Tuning a minibinder against a bacterial GON domain-containing protein

The target is a bacterial GON domain-containing protein, and the sequence used here may be just one domain of it.

Target sequence: MEKTELQLIGICGLHCKTCPRYLAYQDQDKEELRKMSEADGVPVEAIRCDGCLSDHVYPTCRDCRHGFRRCAGEKKVTWCFQCPDFPCKRLEDFSKIHVVNGIWHHKRVIENLQFMKDHGIEEWVRKQEKEESCPNCGKLLYWYALKCSCCGVPVHQS

The starting binder, 65 residues long: GVLSYKELFALLVAAYKRGELDEDMFYDAVYGVYDAKREMPGSPEAREAALRYILDAIERHRAQQ

Co-folded model of the target and the binder:
Amino acid sequence: MEKTELQLIGICGLHCKTCPRYLAYQDQDKEELRKMSEADGVPVEAIRCDGCLSDHVYPTCRDCRHGFRRCAGEKKVTWCFQCPDFPCKRLEDFSKIHVVNGIWHHKRVIENLQFMKDHGIEEWVRKQEKEESCPNCGKLLYWYALKCSCCGVPVHQS
Amino acid sequence: GVLSYKELFALLVAAYKRGELDEDMFYDAVYGVYDAKREMPGSPEAREAALRYILDAIERHRAQQ
């Protein structure tokens, strides 16, 4: 896998490739960028994240609010599936929070990390991208999206 | 007077569009202003420090040309 692809695999098991701050920047999705700009109080040009392990991590992900970046540094691991304490209470608590558009965005992080541990990151990415693609047109769906940003069909994400 | 965070972001974006900052310098400064705004939203001192950081970054880029 290329370095830029590995950088999009979150320490905690989230897939940054479909994060709005990454994908809307890559696609120059003006409407989504405007929404995030208004929410964060920053100009649209400032909305960018290149992934959890990249050199350009958006502040809300760079922050230690959930503690994964600090914990990974202390444990000297890159991803939580490499930690001898995996799965841990921090991951369990994280998996039970953050509901957006009725979607429990974090609920699969332990499942994701376990799959990566058992089958490798490349295999997980192939599986995950297939599940995260619009069934009508193939466009990658933002995390909690209710419809495809490209073709507009309603989507269900769980 | 002391620039607002909104004005600091506007200054930063304008400098980047004029080529006075490279990409890494631009995002480093953006993240610094964002952190200052989040942590010290009412601090004139934080806004003055952010401005100095931006101007220093512009000067560093110019010196490298």

The target's site spans helices and loops. One stretch, D40 to R48, mixes charged residues with the nonpolar V42, P43 and A46, and another runs from H56 through P59 to R62 and D63. All structures and binding effects described here are computed, not measured.

The binder's first helix sets F9, V13 and K17 against target V42, P43 and E45, and its second helix supplies the remaining contacts. Each design mutates the current lead, initially the starting binder, and is compared with it.

We begin with Y31→H in the second helix, where the tyrosine lies against target V57, Y58, P59 and R62. The modelled interaction is essentially unchanged, and the mutation is not kept. Histidine touches only P59 and R62, which suggests that a smaller ring can cover the useful part of this patch.

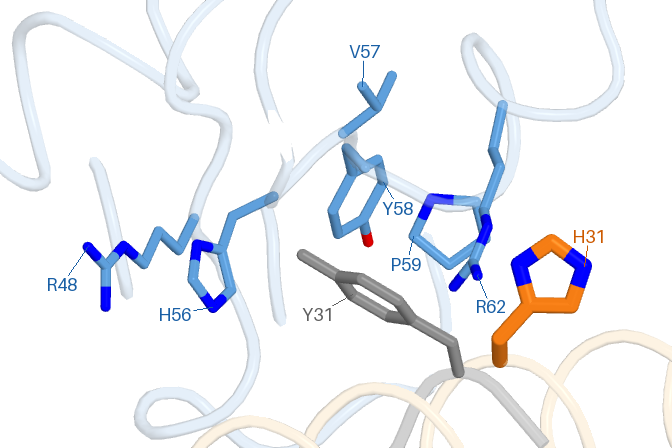
Y31→H near target H56, V57, Y58, P59 and R62, with the old side chain in gray, the new one in orange and target residues in blue. Dashes in these pictures mark polar contacts in a single prediction; only those that persist from model to model count as bonds in the text.

E23→D shortens a second-helix side chain that forms a salt bridge with target R48. Predicted binding holds level, so E23 stays. Aspartate makes the same bridge, apparently tolerating the shorter reach.

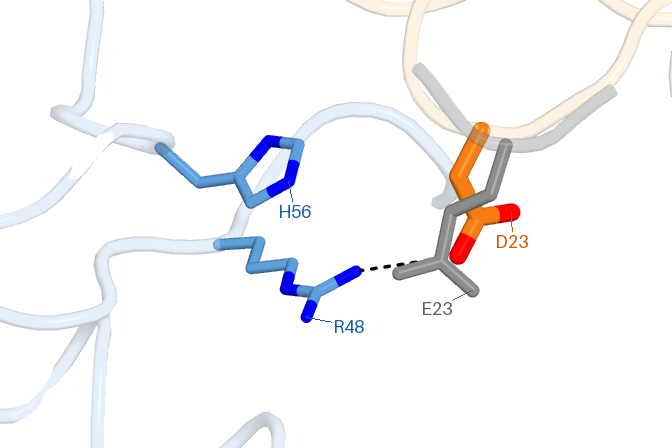
E23→D beside target R48 and H56.

F26→Y adds a hydroxyl to a second-helix ring that rests against target E45. The modelled interaction gets weaker, and the mutation is dropped. No reliable bound arrangement emerges, so any explanation is tentative, but a polar group may be costly to bury here.

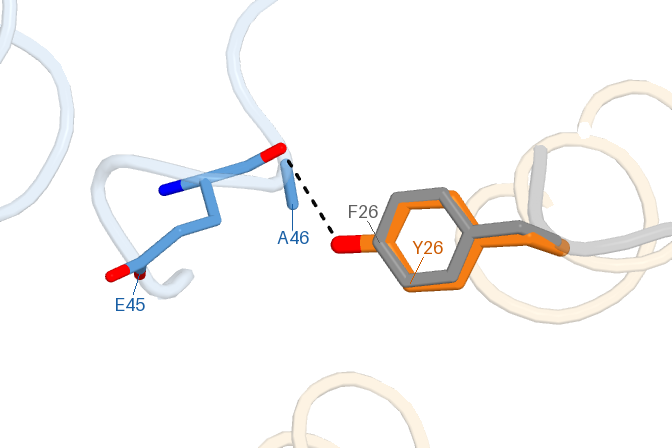
F26→Y beside target E45 and A46.

Farther along that helix, K37→R replaces a lysine that hydrogen-bonds to the backbone of target G41. The modelled interaction gets much stronger, and this design becomes the current lead. Arginine bonds to the backbone of both D40 and G41, probably because its broad guanidinium group can serve neighbouring carbonyls at once.

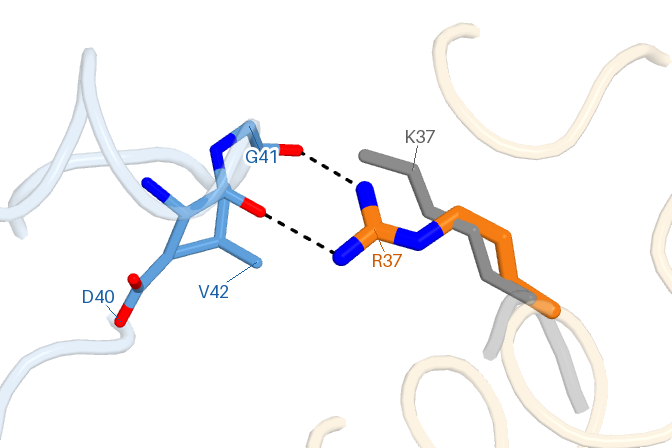
K37→R with target D40, G41 and V42.

Y16→W enlarges a first-helix residue with no lasting hold on the target. The prediction hardly moves, and Y16 is retained. Tryptophan also stays clear of the target, so its extra surface seems to go unused.

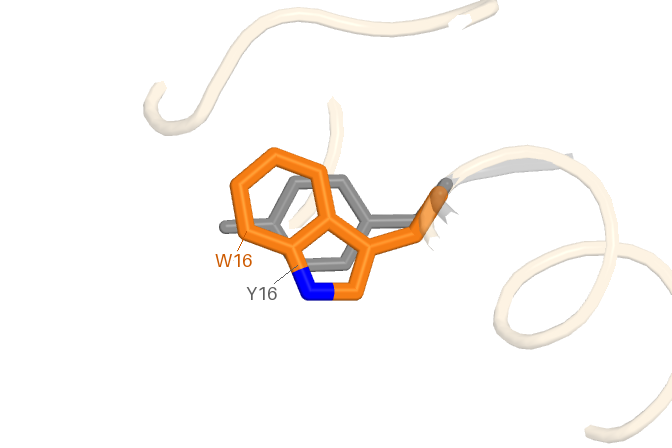
Y16→W, with no target residue near enough to draw.

V30→W alters a second-helix valine that sits against target A46. The result is a much weaker modelled interaction, and the valine stays. Tryptophan touches V42, Y58 and P59 as well as A46, but binder Y27 loses target A46, and binder Y31 loses target V57 and a hydrogen bond to the R48 backbone. The bulky ring probably pushes its neighbours out of place: touching more residues need not mean fitting better.

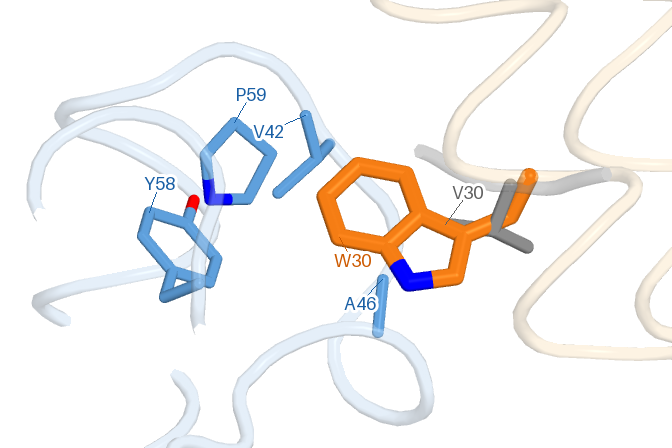
V30→W among target V42, A46, Y58 and P59.

E23→A removes the carboxylate that pairs with target R48. Computed binding is about the same, and the current lead stands. Alanine only grazes R48. Taken with the aspartate result, this suggests that the bridge contributes little, as is common for ion pairs exposed to water.

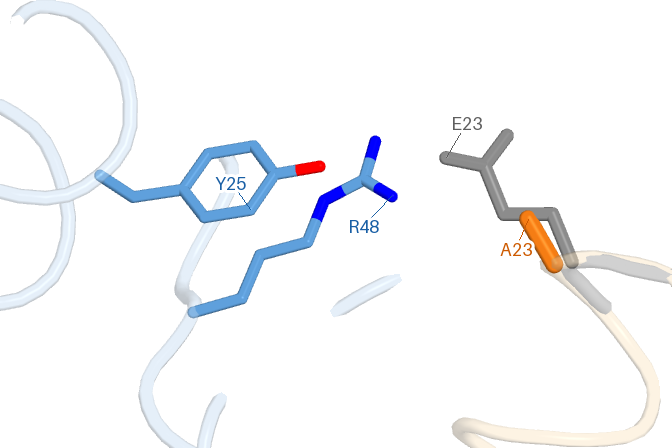
E23→A near target Y25 and R48.

G32→E puts a side chain on a second-helix glycine that has no persistent contact with the target. The modelled interaction gets stronger, making this the current lead, with R37 carried along. The glutamate makes no lasting contact either. Binder R38 settles against target D63, while binder Y27 and Y31 lose their hydrogen bonds to the target backbone and Y27 leaves A46. These shifts do not clearly explain the gain, though replacing flexible glycine may steady the helix.

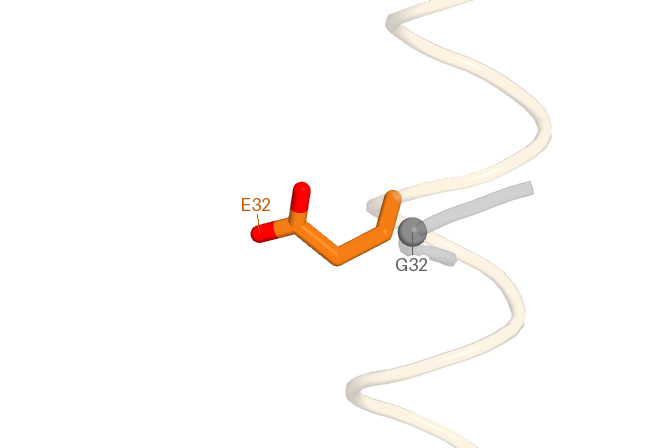
G32→E, with no target residue within drawing range.

R38→V changes the second-helix arginine that lies against target D63 and forms a salt bridge with it. The modelled interaction weakens sharply, so R38 remains. Valine loses touch with the target, binder F9 slips from target V42, and binder D24 loses its hydrogen bond to target H56. This ion pair appears to be an anchor, although valine's poor fit to helices could also contribute.

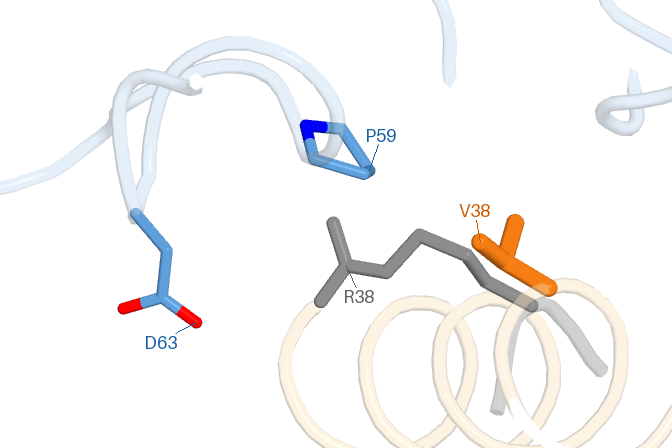
R38→V near target P59 and D63.

R37→W puts a large ring in place of the arginine bonded to the target's D40 and G41 backbone. Predicted binding is weaker, and the design is set aside. Tryptophan leans on G41 without those hydrogen bonds, and binder R38 loses its salt bridge to target D63. Surface contact seems a poor substitute for the polar links.

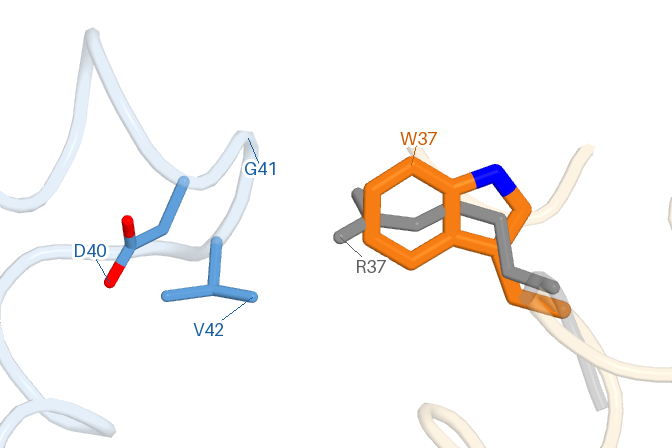
R37→W next to target D40, G41 and V42.

P41→E mutates a proline in a binder loop, with no sustained target contact. The modelled interaction becomes far weaker, and the proline is kept. Glutamate does not engage the target either, while binder F9 and R38 lose their close fit against target V42 and D63, respectively. The contacts offer no direct cause, but proline's rigidity may shape the loop that follows the second helix.

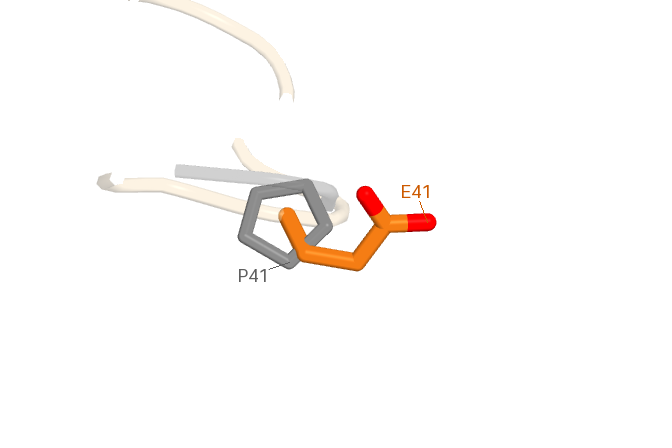
P41→E in the binder loop, with no target residue close enough to show.

R37→Y offers a ring with a hydroxyl where arginine bonds to the backbone of target D40 and G41. A much weaker modelled interaction follows, leaving the current lead in place. Tyrosine finds no stable partner, and binder R38 sits less closely against target D63. The hydroxyl apparently cannot reproduce arginine's bonding geometry.

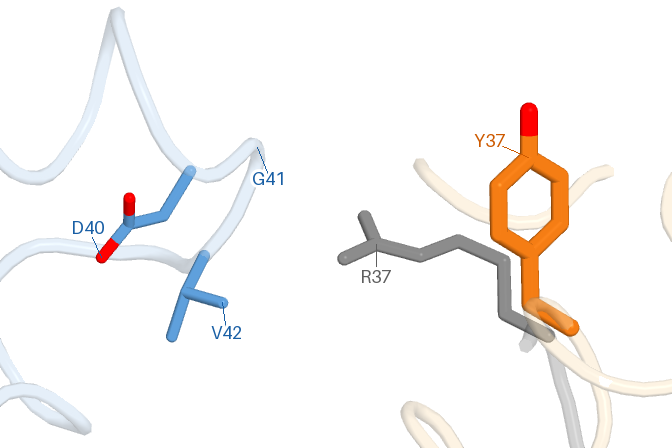
R37→Y alongside target D40, G41 and V42.

F26→E exchanges the ring resting on target E45 for an acid. The modelled interaction gets much weaker, and F26 stays. The binder cannot be placed with confidence. Repulsion from E45 is plausible, and since tyrosine also fares poorly, the position probably needs a wholly nonpolar side chain, perhaps partly for the binder's own fold.

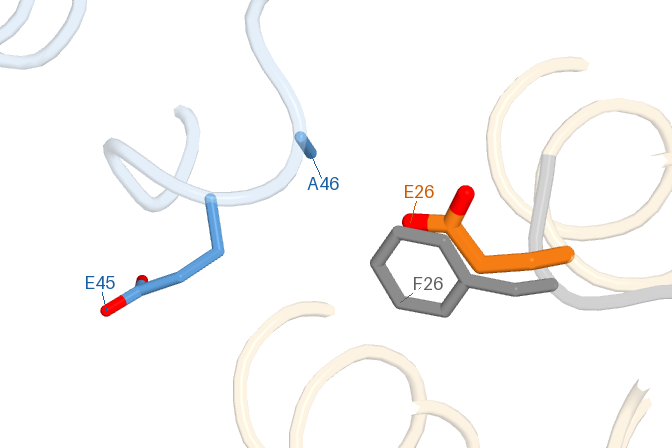
F26→E near target E45 and A46.

R37→T substitutes a short, branched side chain for the arginine that reaches the target's D40 and G41 backbone. Predicted binding weakens greatly, and the mutation is discarded. There is no trustworthy bound structure to inspect, but threonine is probably too short to span the gap, and it suits helices poorly.

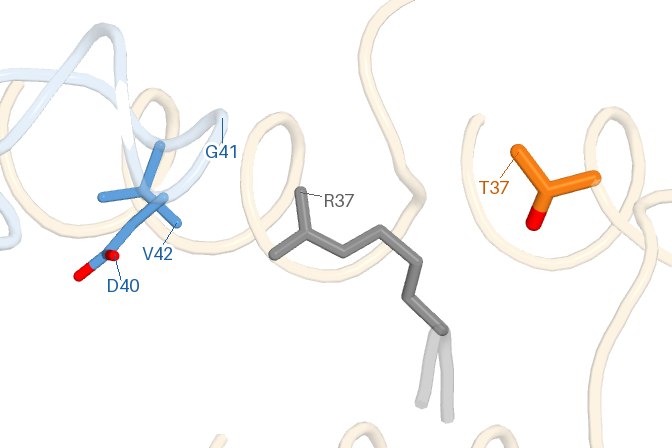
R37→T, laid onto the earlier design's pose, with target D40, G41 and V42.

Y31→M replaces a tyrosine that, in the current lead, touches target P59, R62 and D63 and hydrogen-bonds to D63. The modelled interaction gets weaker, so Y31 is retained. Methionine keeps P59 and R62 but loses D63, against which binder R38 also loosens. Histidine was tolerated before this hydrogen bond appeared, so the loss may reflect the missing ring, the missing hydroxyl or both.

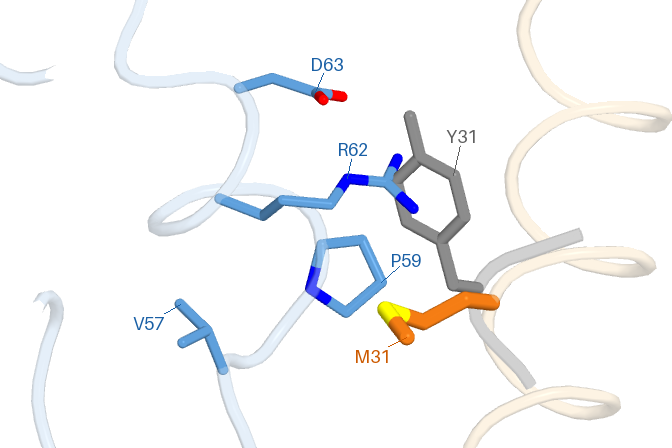
Y31→M among target V57, P59, R62 and D63.

R37→N tries a small amide in place of the arginine bonded to the target's D40 and G41 backbone. This weakens the modelled interaction, and R37 stays. Asparagine holds no lasting contact, and binder R38 again eases away from target D63. Being able to donate hydrogen bonds seems insufficient without the length to deliver them.

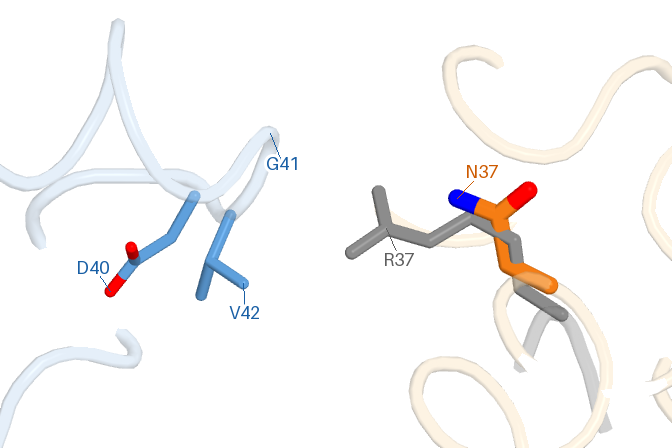
R37→N beside target D40, G41 and V42.

Y31→L puts a branched, nonpolar side chain where tyrosine meets target P59 and R62 and bonds to D63. Computed binding comes out weaker, and the mutation is not adopted. Leucine touches only P59, and binder Y27 shifts from target R48 toward V57. As with methionine, a flat ring with a polar atom seems better suited to this partly charged patch.

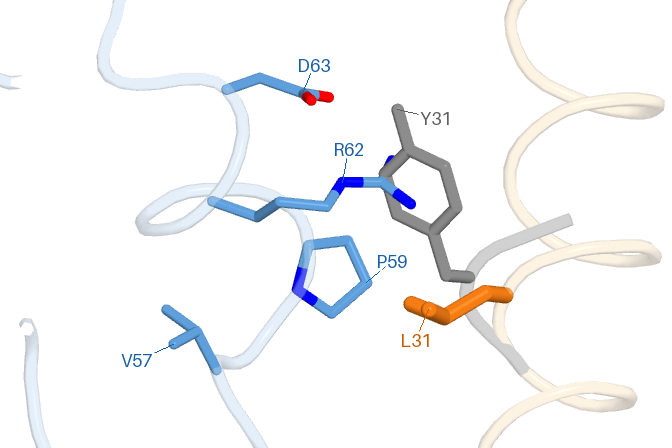
Y31→L near target V57, P59, R62 and D63.

The best design overall carries G32→E/K37→R. Its modelled interaction is much stronger than the starting binder's, and its interface is predicted with confidence.

Final sequence: GVLSYKELFALLVAAYKRGELDEDMFYDAVYEVYDARREMPGSPEAREAALRYILDAIERHRAQQ

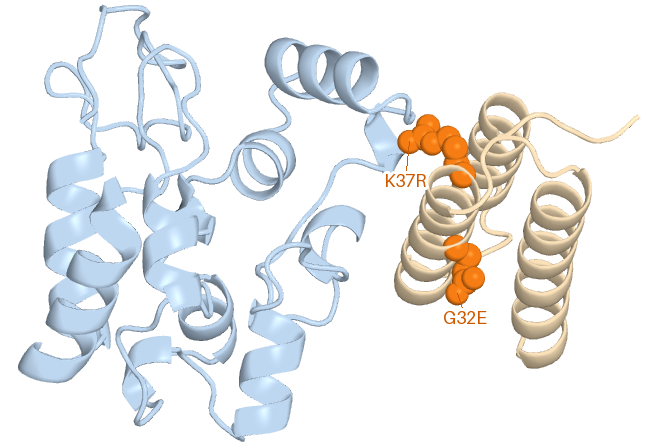
The whole final complex, with the target in pale blue, the binder in pale orange and the side chains that differ from the start as orange spheres.

The predictions favor a binder with long, positive side chains at the end of its second helix: R37 for the backbone of target D40 and G41, and R38 for target D63. They also favor nonpolar F26 against target E45, compact V30 against target A46, and a polar ring at binder position 31, with tyrosine able to reach target D63. Away from the target, they prefer glutamate to glycine at binder position 32, and proline to glutamate at 41. Binder positions 16 and 23 look tolerant, while F9, V13, K17, D24, Y27 and Y34 make contacts whose importance is untested.

The changes the predictions disfavor in the binder are polar groups at 26, bulk at 30, aliphatic side chains at 31, short or aromatic residues at 37, and loss of the arginine at 38.